# Fitting a minibinder to a helical patch on a plasmid stabilization protein

The surface this binder covered was mostly helical, with leucines in the middle and charged and polar side chains around them. It belongs to a plasmid stabilization system protein from Bacteroidota. Every structure and outcome here was computed, and none was measured.

Target sequence: MNYTRIVKPEAELDILRSAQWYERKQQDLGLRFLDEVEEKLDLITSNPLHYQVRYNTIRFSLIKHFPYAIHFIVEDKNVVVLAVLGTREDPDKWQ

Starting binder, 64 residues: NLSSVSLNRFRQRVVKIIMEHLGLEKGESPEQLEIIKEIKKIVAENPPEEAHKIVLSRYPHLAQ

Here is the predicted structure of the unmutated complex.
Amino acid sequence: MNYTRIVKPEAELDILRSAQWYERKQQDLGLRFLDEVEEKLDLITSNPLHYQVRYNTIRFSLIKHFPYAIHFIVEDKNVVVLAVLGTREDPDKWQ
Amino acid sequence: NLSSVSLNRFRQRVVKIIMEHLGLEKGESPEQLEIIKEIKKIVAENPPEEAHKIVLSRYPHLAQ
Repeated sequence: MNYTRIVKPEAELDILRSAQWYERKQQDLGLRFLDEVEEKLDLITSNPLHYQVRYNTIRFSLIKHFPYAIHFIVEDKNVVVLAVLGTREDPDKWQ
Repeated sequence: NLSSVSLNRFRQRVVKIIMEHLGLEKGESPEQLEIIKEIKKIVAENPPEEAHKIVLSRYPHLAQ
């Protein structure tokens, strides 16, 4: 079954902000973050119901080598990506 | 420095992300190609988060 992926603007900004932060730390590290986000998004889109609902229909999936999780819901045949967030509190992560 | 050579692999990926959000990955029209050129210029000249905001504000009718 093919799902349509919808990445909300706020989630895209999460992705880009984090990717730039990593790229500023080391050349191509932001690119590796983007690669792993895209890989996970493809896996989610191919089989979104594999991932447990955690609360209020929201499902989580962890990024393989970065401490981030993709937060999404499934609405009919749509995978709606709501946020990409760090998995622990870090006072310096964005702000 | 505004050289077209400045679009490294990281920024090329940023362009792809923005294009996908606007539904331009499958675009074939001359109009869509001109929008893609503008996106590449904006991404070359701005940080990724700002580039995303600029493009979405300029083409709100395409945003998904």

From the binder's first helix, F10, V14 and I17 covered a patch around target L16 and L34, while R13 and K16 met acidic side chains. From its third helix, P48, E49, H52, K53 and L56 lay along the target between P9 and Q20. This design was the first running best.

## Design 1: F10Y/I17V/E49P

F10Y/I17V/E49P was predicted to impair binding severely. Tyrosine added a hydroxyl to a ring nestled between target A19 and L34, valine shortened a side chain touching target L16, and proline removed the charge paired with target R17. The binder could not be placed reliably, leaving the cause open.

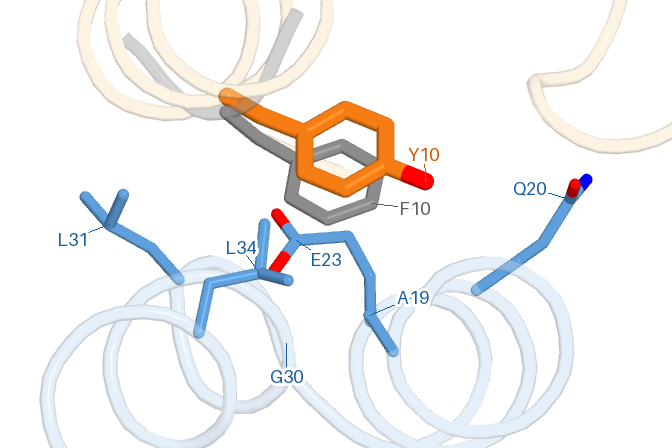
F10Y overlaid on the earlier pose near target A19, E23, L31 and L34, with the old side chain gray, the new one orange and target residues blue. Dashes in these pictures mark polar contacts in a single prediction; some don't hold up in repeat predictions, and the text doesn't count them.

## Design 2: F10V/E49R

With F10V/E49R, a much weaker binder was expected. Valine gave up the broad ring at binder position 10, and arginine put a positive charge where E49 had paired with target R17. Repulsion was plausible, but no dependable pose emerged to show it.

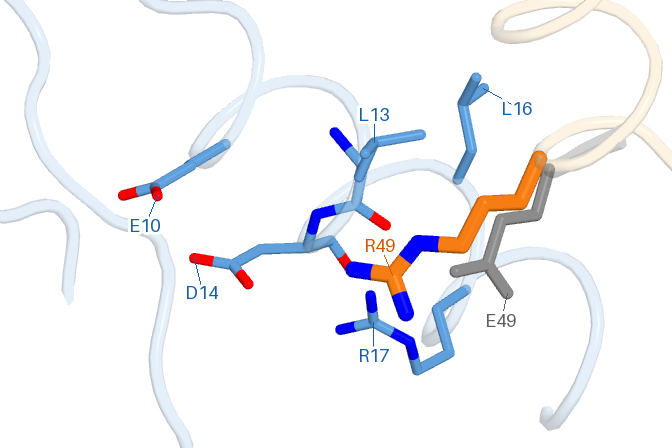
E49R laid onto the earlier pose beside target L13, D14 and R17.

## Design 3: V14L/E20D

V14L/E20D was predicted to weaken binding greatly. Binder V14 had rested against target L16, whereas the larger leucine only grazed L16 and L34. Binder P48 also lost touch with target L16, suggesting a shifted fit. Neither acid at binder position 20 made a lasting contact.

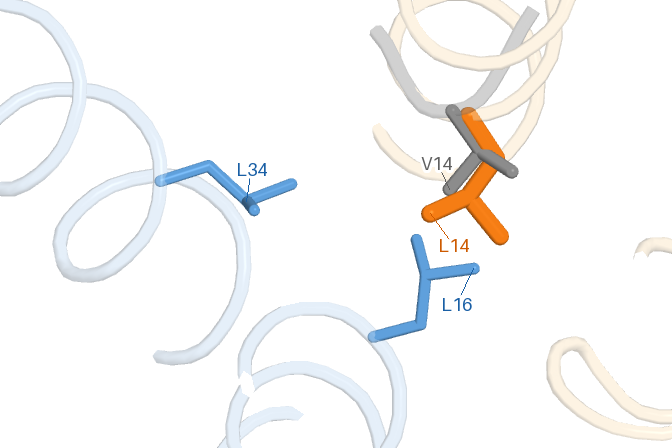
V14L with target L16 and L34.

## Design 4: V14F/E49S

A large loss of binding was predicted for V14F/E49S. Phenylalanine may have crowded the space beside target L16, and serine could not replace the salt bridge to target R17. The modelled complex was too uncertain to check either idea.

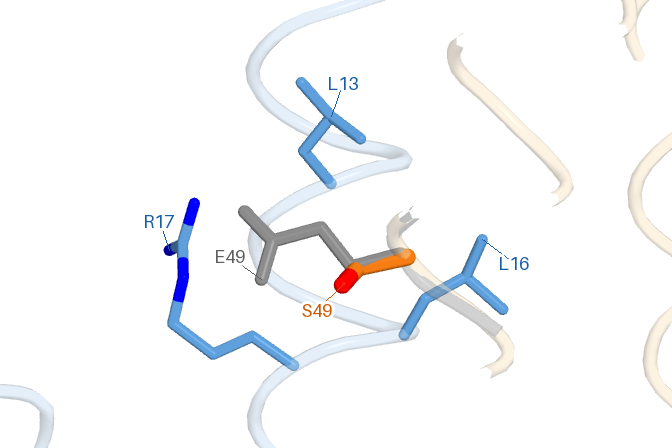
E49S on the earlier pose, near target L13, L16 and R17.

## Design 5: F10L/H52M/L56A

F10L/H52M/L56A was expected to be a far weaker binder, and it had no trustworthy pose. The swaps removed the aromatic ring beside target L34, the histidine that hydrogen-bonded to target E12, and most of the side chain covering target P9. Any of these losses could have mattered.

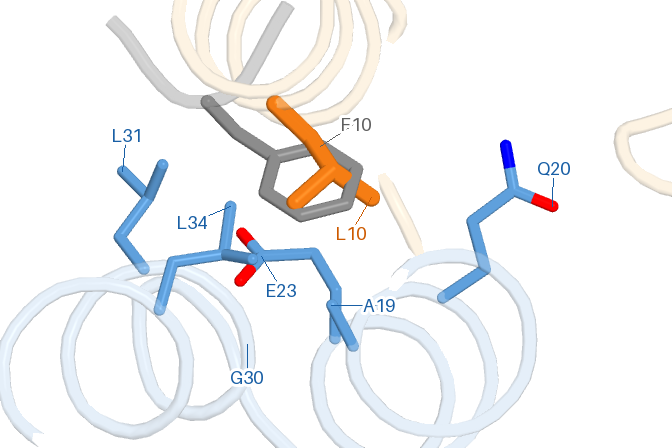
F10L among target A19, E23, L31 and L34.

## Design 6: F10V/K16R/I17V

F10V/K16R/I17V was predicted to impair binding sharply, so the starting design remained the running best. Arginine kept the charge that had paired with target E38, but both valines shrank side chains touching target L34. That may have left a hollow, though the new contacts were unresolved.

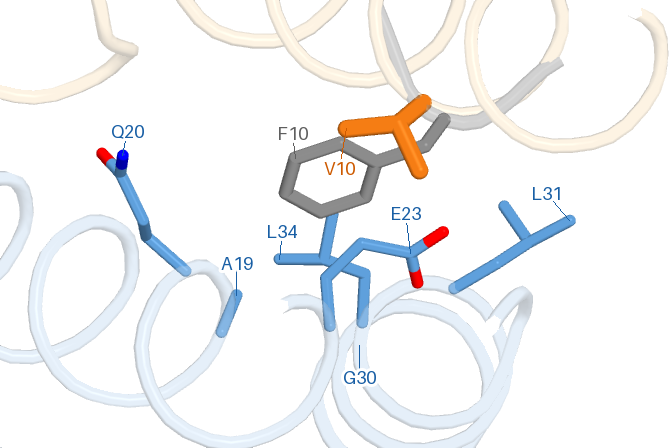
F10V superimposed on the earlier pose near target A19, L31 and L34.

## Design 7: P47D/H52Q

P47D/H52Q was predicted to improve binding and became the running best. In a binder loop, P47 had only brushed target Q20. Aspartate hydrogen-bonded to it and formed a salt bridge with target R24.

Binder Q52 kept histidine's hydrogen bond to target E12 and its packing against E12, L13 and L16, while its flexible amide side chain offered a further way to bond: the residue now also hydrogen-bonded to the backbone of target P9. Both swaps added polar contacts, so neither could take sole credit.

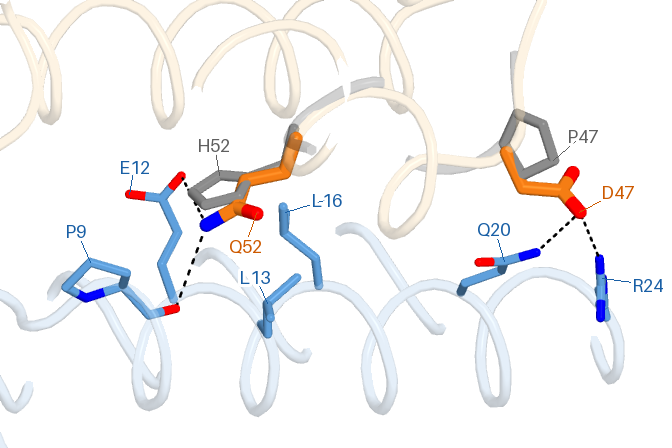
P47D and H52Q with target P9, E12, Q20 and R24.

## Design 8: R9L/D47H/P48Q

Adding R9L/D47H/P48Q to the new running best was predicted to impair binding heavily. Histidine removed the negative charge facing target R24, while the other swaps replaced residues resting on target L31 and Q20. Where the new side chains went was unclear.

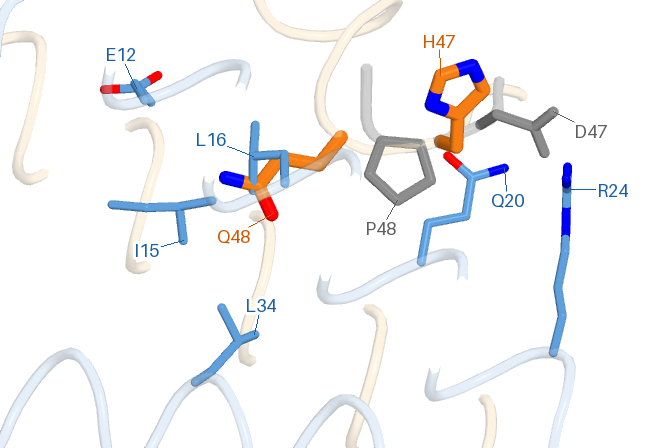
D47H and P48Q overlaid on the earlier pose near target L16, Q20 and R24.

## Design 9: R13Y/D47H/L56V

R13Y/D47H/L56V was expected to make a much weaker binder. It took away the charges paired with target D35 and R24 and shortened the side chain over target P9. Lost salt bridges were a reasonable explanation, but there was no reliable complex to inspect.

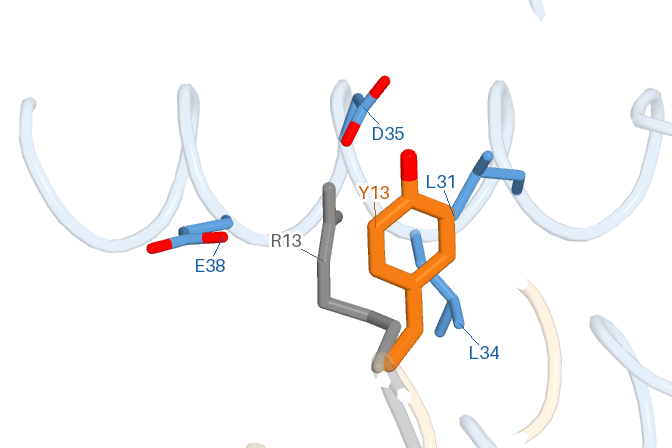
R13Y on the earlier pose beside target L31, L34, D35 and E38.

## Design 10: D47H/P48G

Predicted binding fell steeply with D47H/P48G, and the binder found no convincing placement. Target R24 again lost its acidic partner. Glycine also removed the proline ring that had touched target Q20, and may have loosened the start of the binder's third helix.

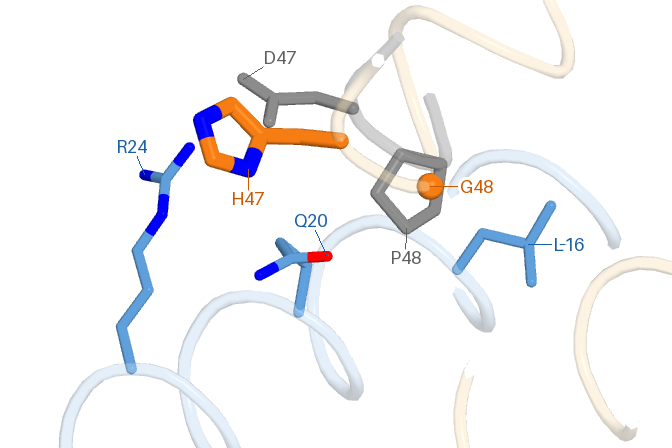
D47H and P48G with target L16, Q20 and R24.

## Design 11: R13K/P48K

R13K/P48K was predicted to impair binding greatly, with no clear pose. Binder R13 had lain across target L31 and L34 while pairing with D35, a job that lysine might do poorly without arginine's flat, branched tip. The other lysine may have been unwelcome near target R17 and R24.

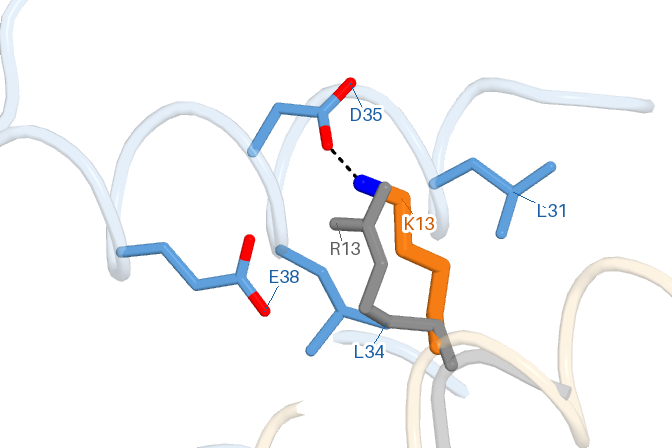
R13K beside target L31, L34, D35 and E38.

## Design 12: R9K/Q52N/L56E

A weaker binder was expected from R9K/Q52N/L56E. Asparagine, one carbon shorter than glutamine, still touched target L13 and L16 but lost the hydrogen bonds to P9 and E12. Binder E56 no longer held against the nonpolar ring of target P9, and binder K9 only skimmed target L31.

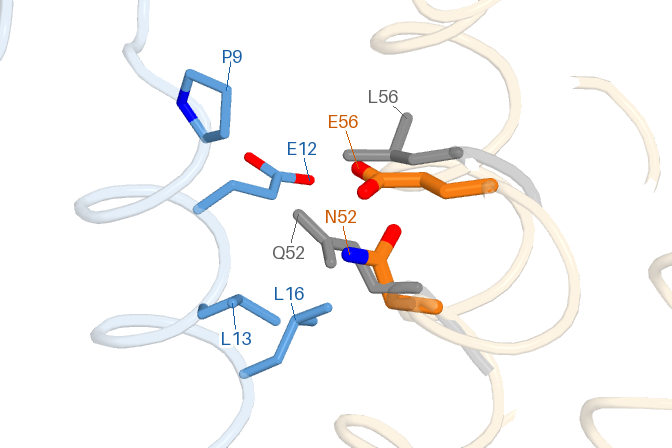
Q52N and L56E with target P9, E12, L13 and L16.

## Design 13: R9Q/R13T/Q52H

R9Q/R13T/Q52H was predicted to impair binding severely. Binder Q9 still met target L31, and threonine still met L31 and L34, but the salt bridge to target D35 disappeared. Restoring histidine also cost the hydrogen bond to the backbone of target P9. With much of the packing intact, these polar losses seemed the likelier cause.

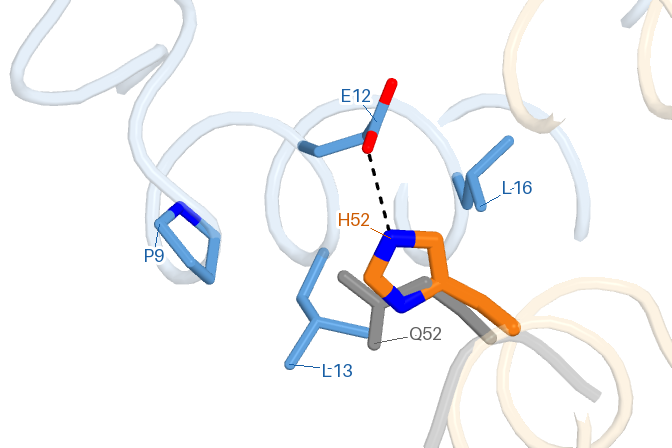
Q52H near target P9, E12, L13 and L16.

## Design 14: F10V/Q52G/L56F

F10V/Q52G/L56F was predicted to leave binding about unchanged and was not carried forward. Valine touched target E23 and L31, a smaller footprint than the ring's, and glycine lost glutamine's hydrogen bonds. However, binder F56 spread beyond target P9 onto E12 and L13, ground that binder Q52 had covered. This may have compensated, along with new backbone hydrogen bonds from binder E49 and Q64 to target Q20 and K8.

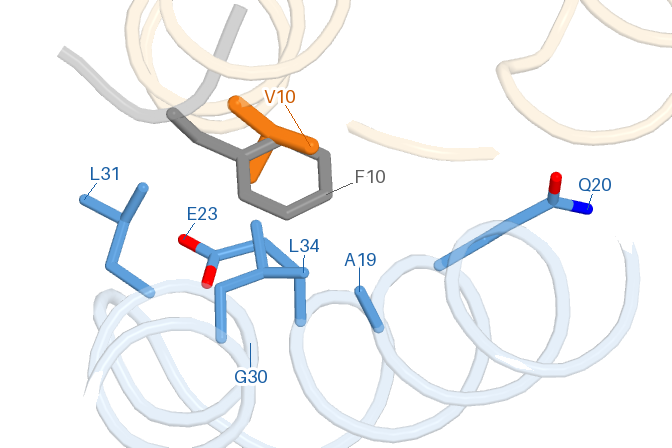
F10V with target A19, E23, L31 and L34.

## Design 15: F10V/P48I

F10V/P48I was expected to be a far weaker binder. Isoleucine added contact with target L16 and a backbone hydrogen bond to Q20, but valine lost the ring's contacts with target A19, Q20, G30 and L34. Binder R13 and I17 also slipped off target L31 and L34, respectively. Since design 14 tolerated F10V, its cost may have depended on the accompanying swaps.

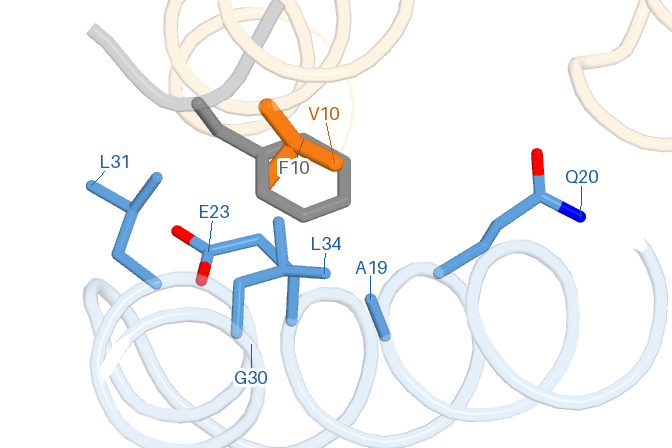
F10V among target Q20, E23, G30 and L31.

## Design 16: V5A/R11Q/A63V

V5A/R11Q/A63V was predicted to improve binding and became the running best. Binder positions 5 and 11 had no persistent target contact before or after, and V63 came only lightly against target P9. Binder F10 regained contact with target L31, but these small changes did not readily explain the gain.

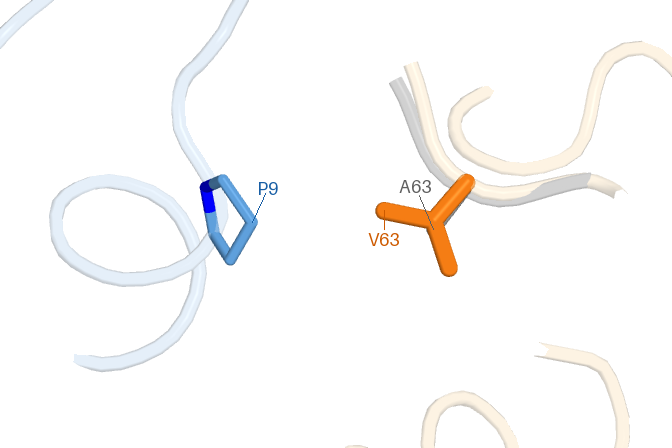
A63V beside target P9.

## The overall best: V5A/R11Q/P47D/H52Q/A63V

The best design combined the swaps from designs 7 and 16 and was expected to be a far stronger binder than the start, with a confidently modelled interface.

Final sequence: NLSSASLNRFQQRVVKIIMEHLGLEKGESPEQLEIIKEIKKIVAENDPEEAQKIVLSRYPHLVQ

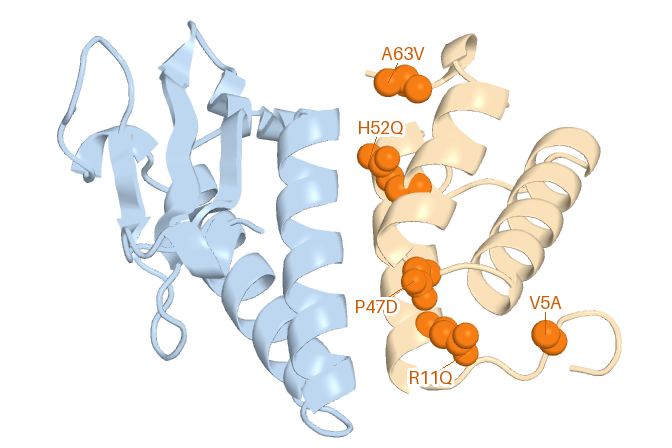
The final complex, with the target pale blue, the binder pale orange and side chains that differ from the start as orange spheres.

## What this target wants from a binder

The predictions favored nonpolar cover for the target's leucines: an aromatic ring at binder position 10, a compact valine at 14 and isoleucine at 17. Around them, they favored matched charges, with binder R13 facing target D35 and E38, binder D47 facing target R24, and binder E49 facing target R17. Near target P9 and E12, binder H21 and Q52 supplied hydrogen bonds and L56 supplied nonpolar packing. Phenylalanine at 56 was tolerated in a design with glycine at 52.

The predictions argued against enlarging binder V14, replacing P48, removing the paired charges, or combining a shorter amide at 52 with an acid at 56. Replacing F10 usually accompanied a large predicted loss as well. Because every design combined swaps, these preferences for individual positions remain inferences.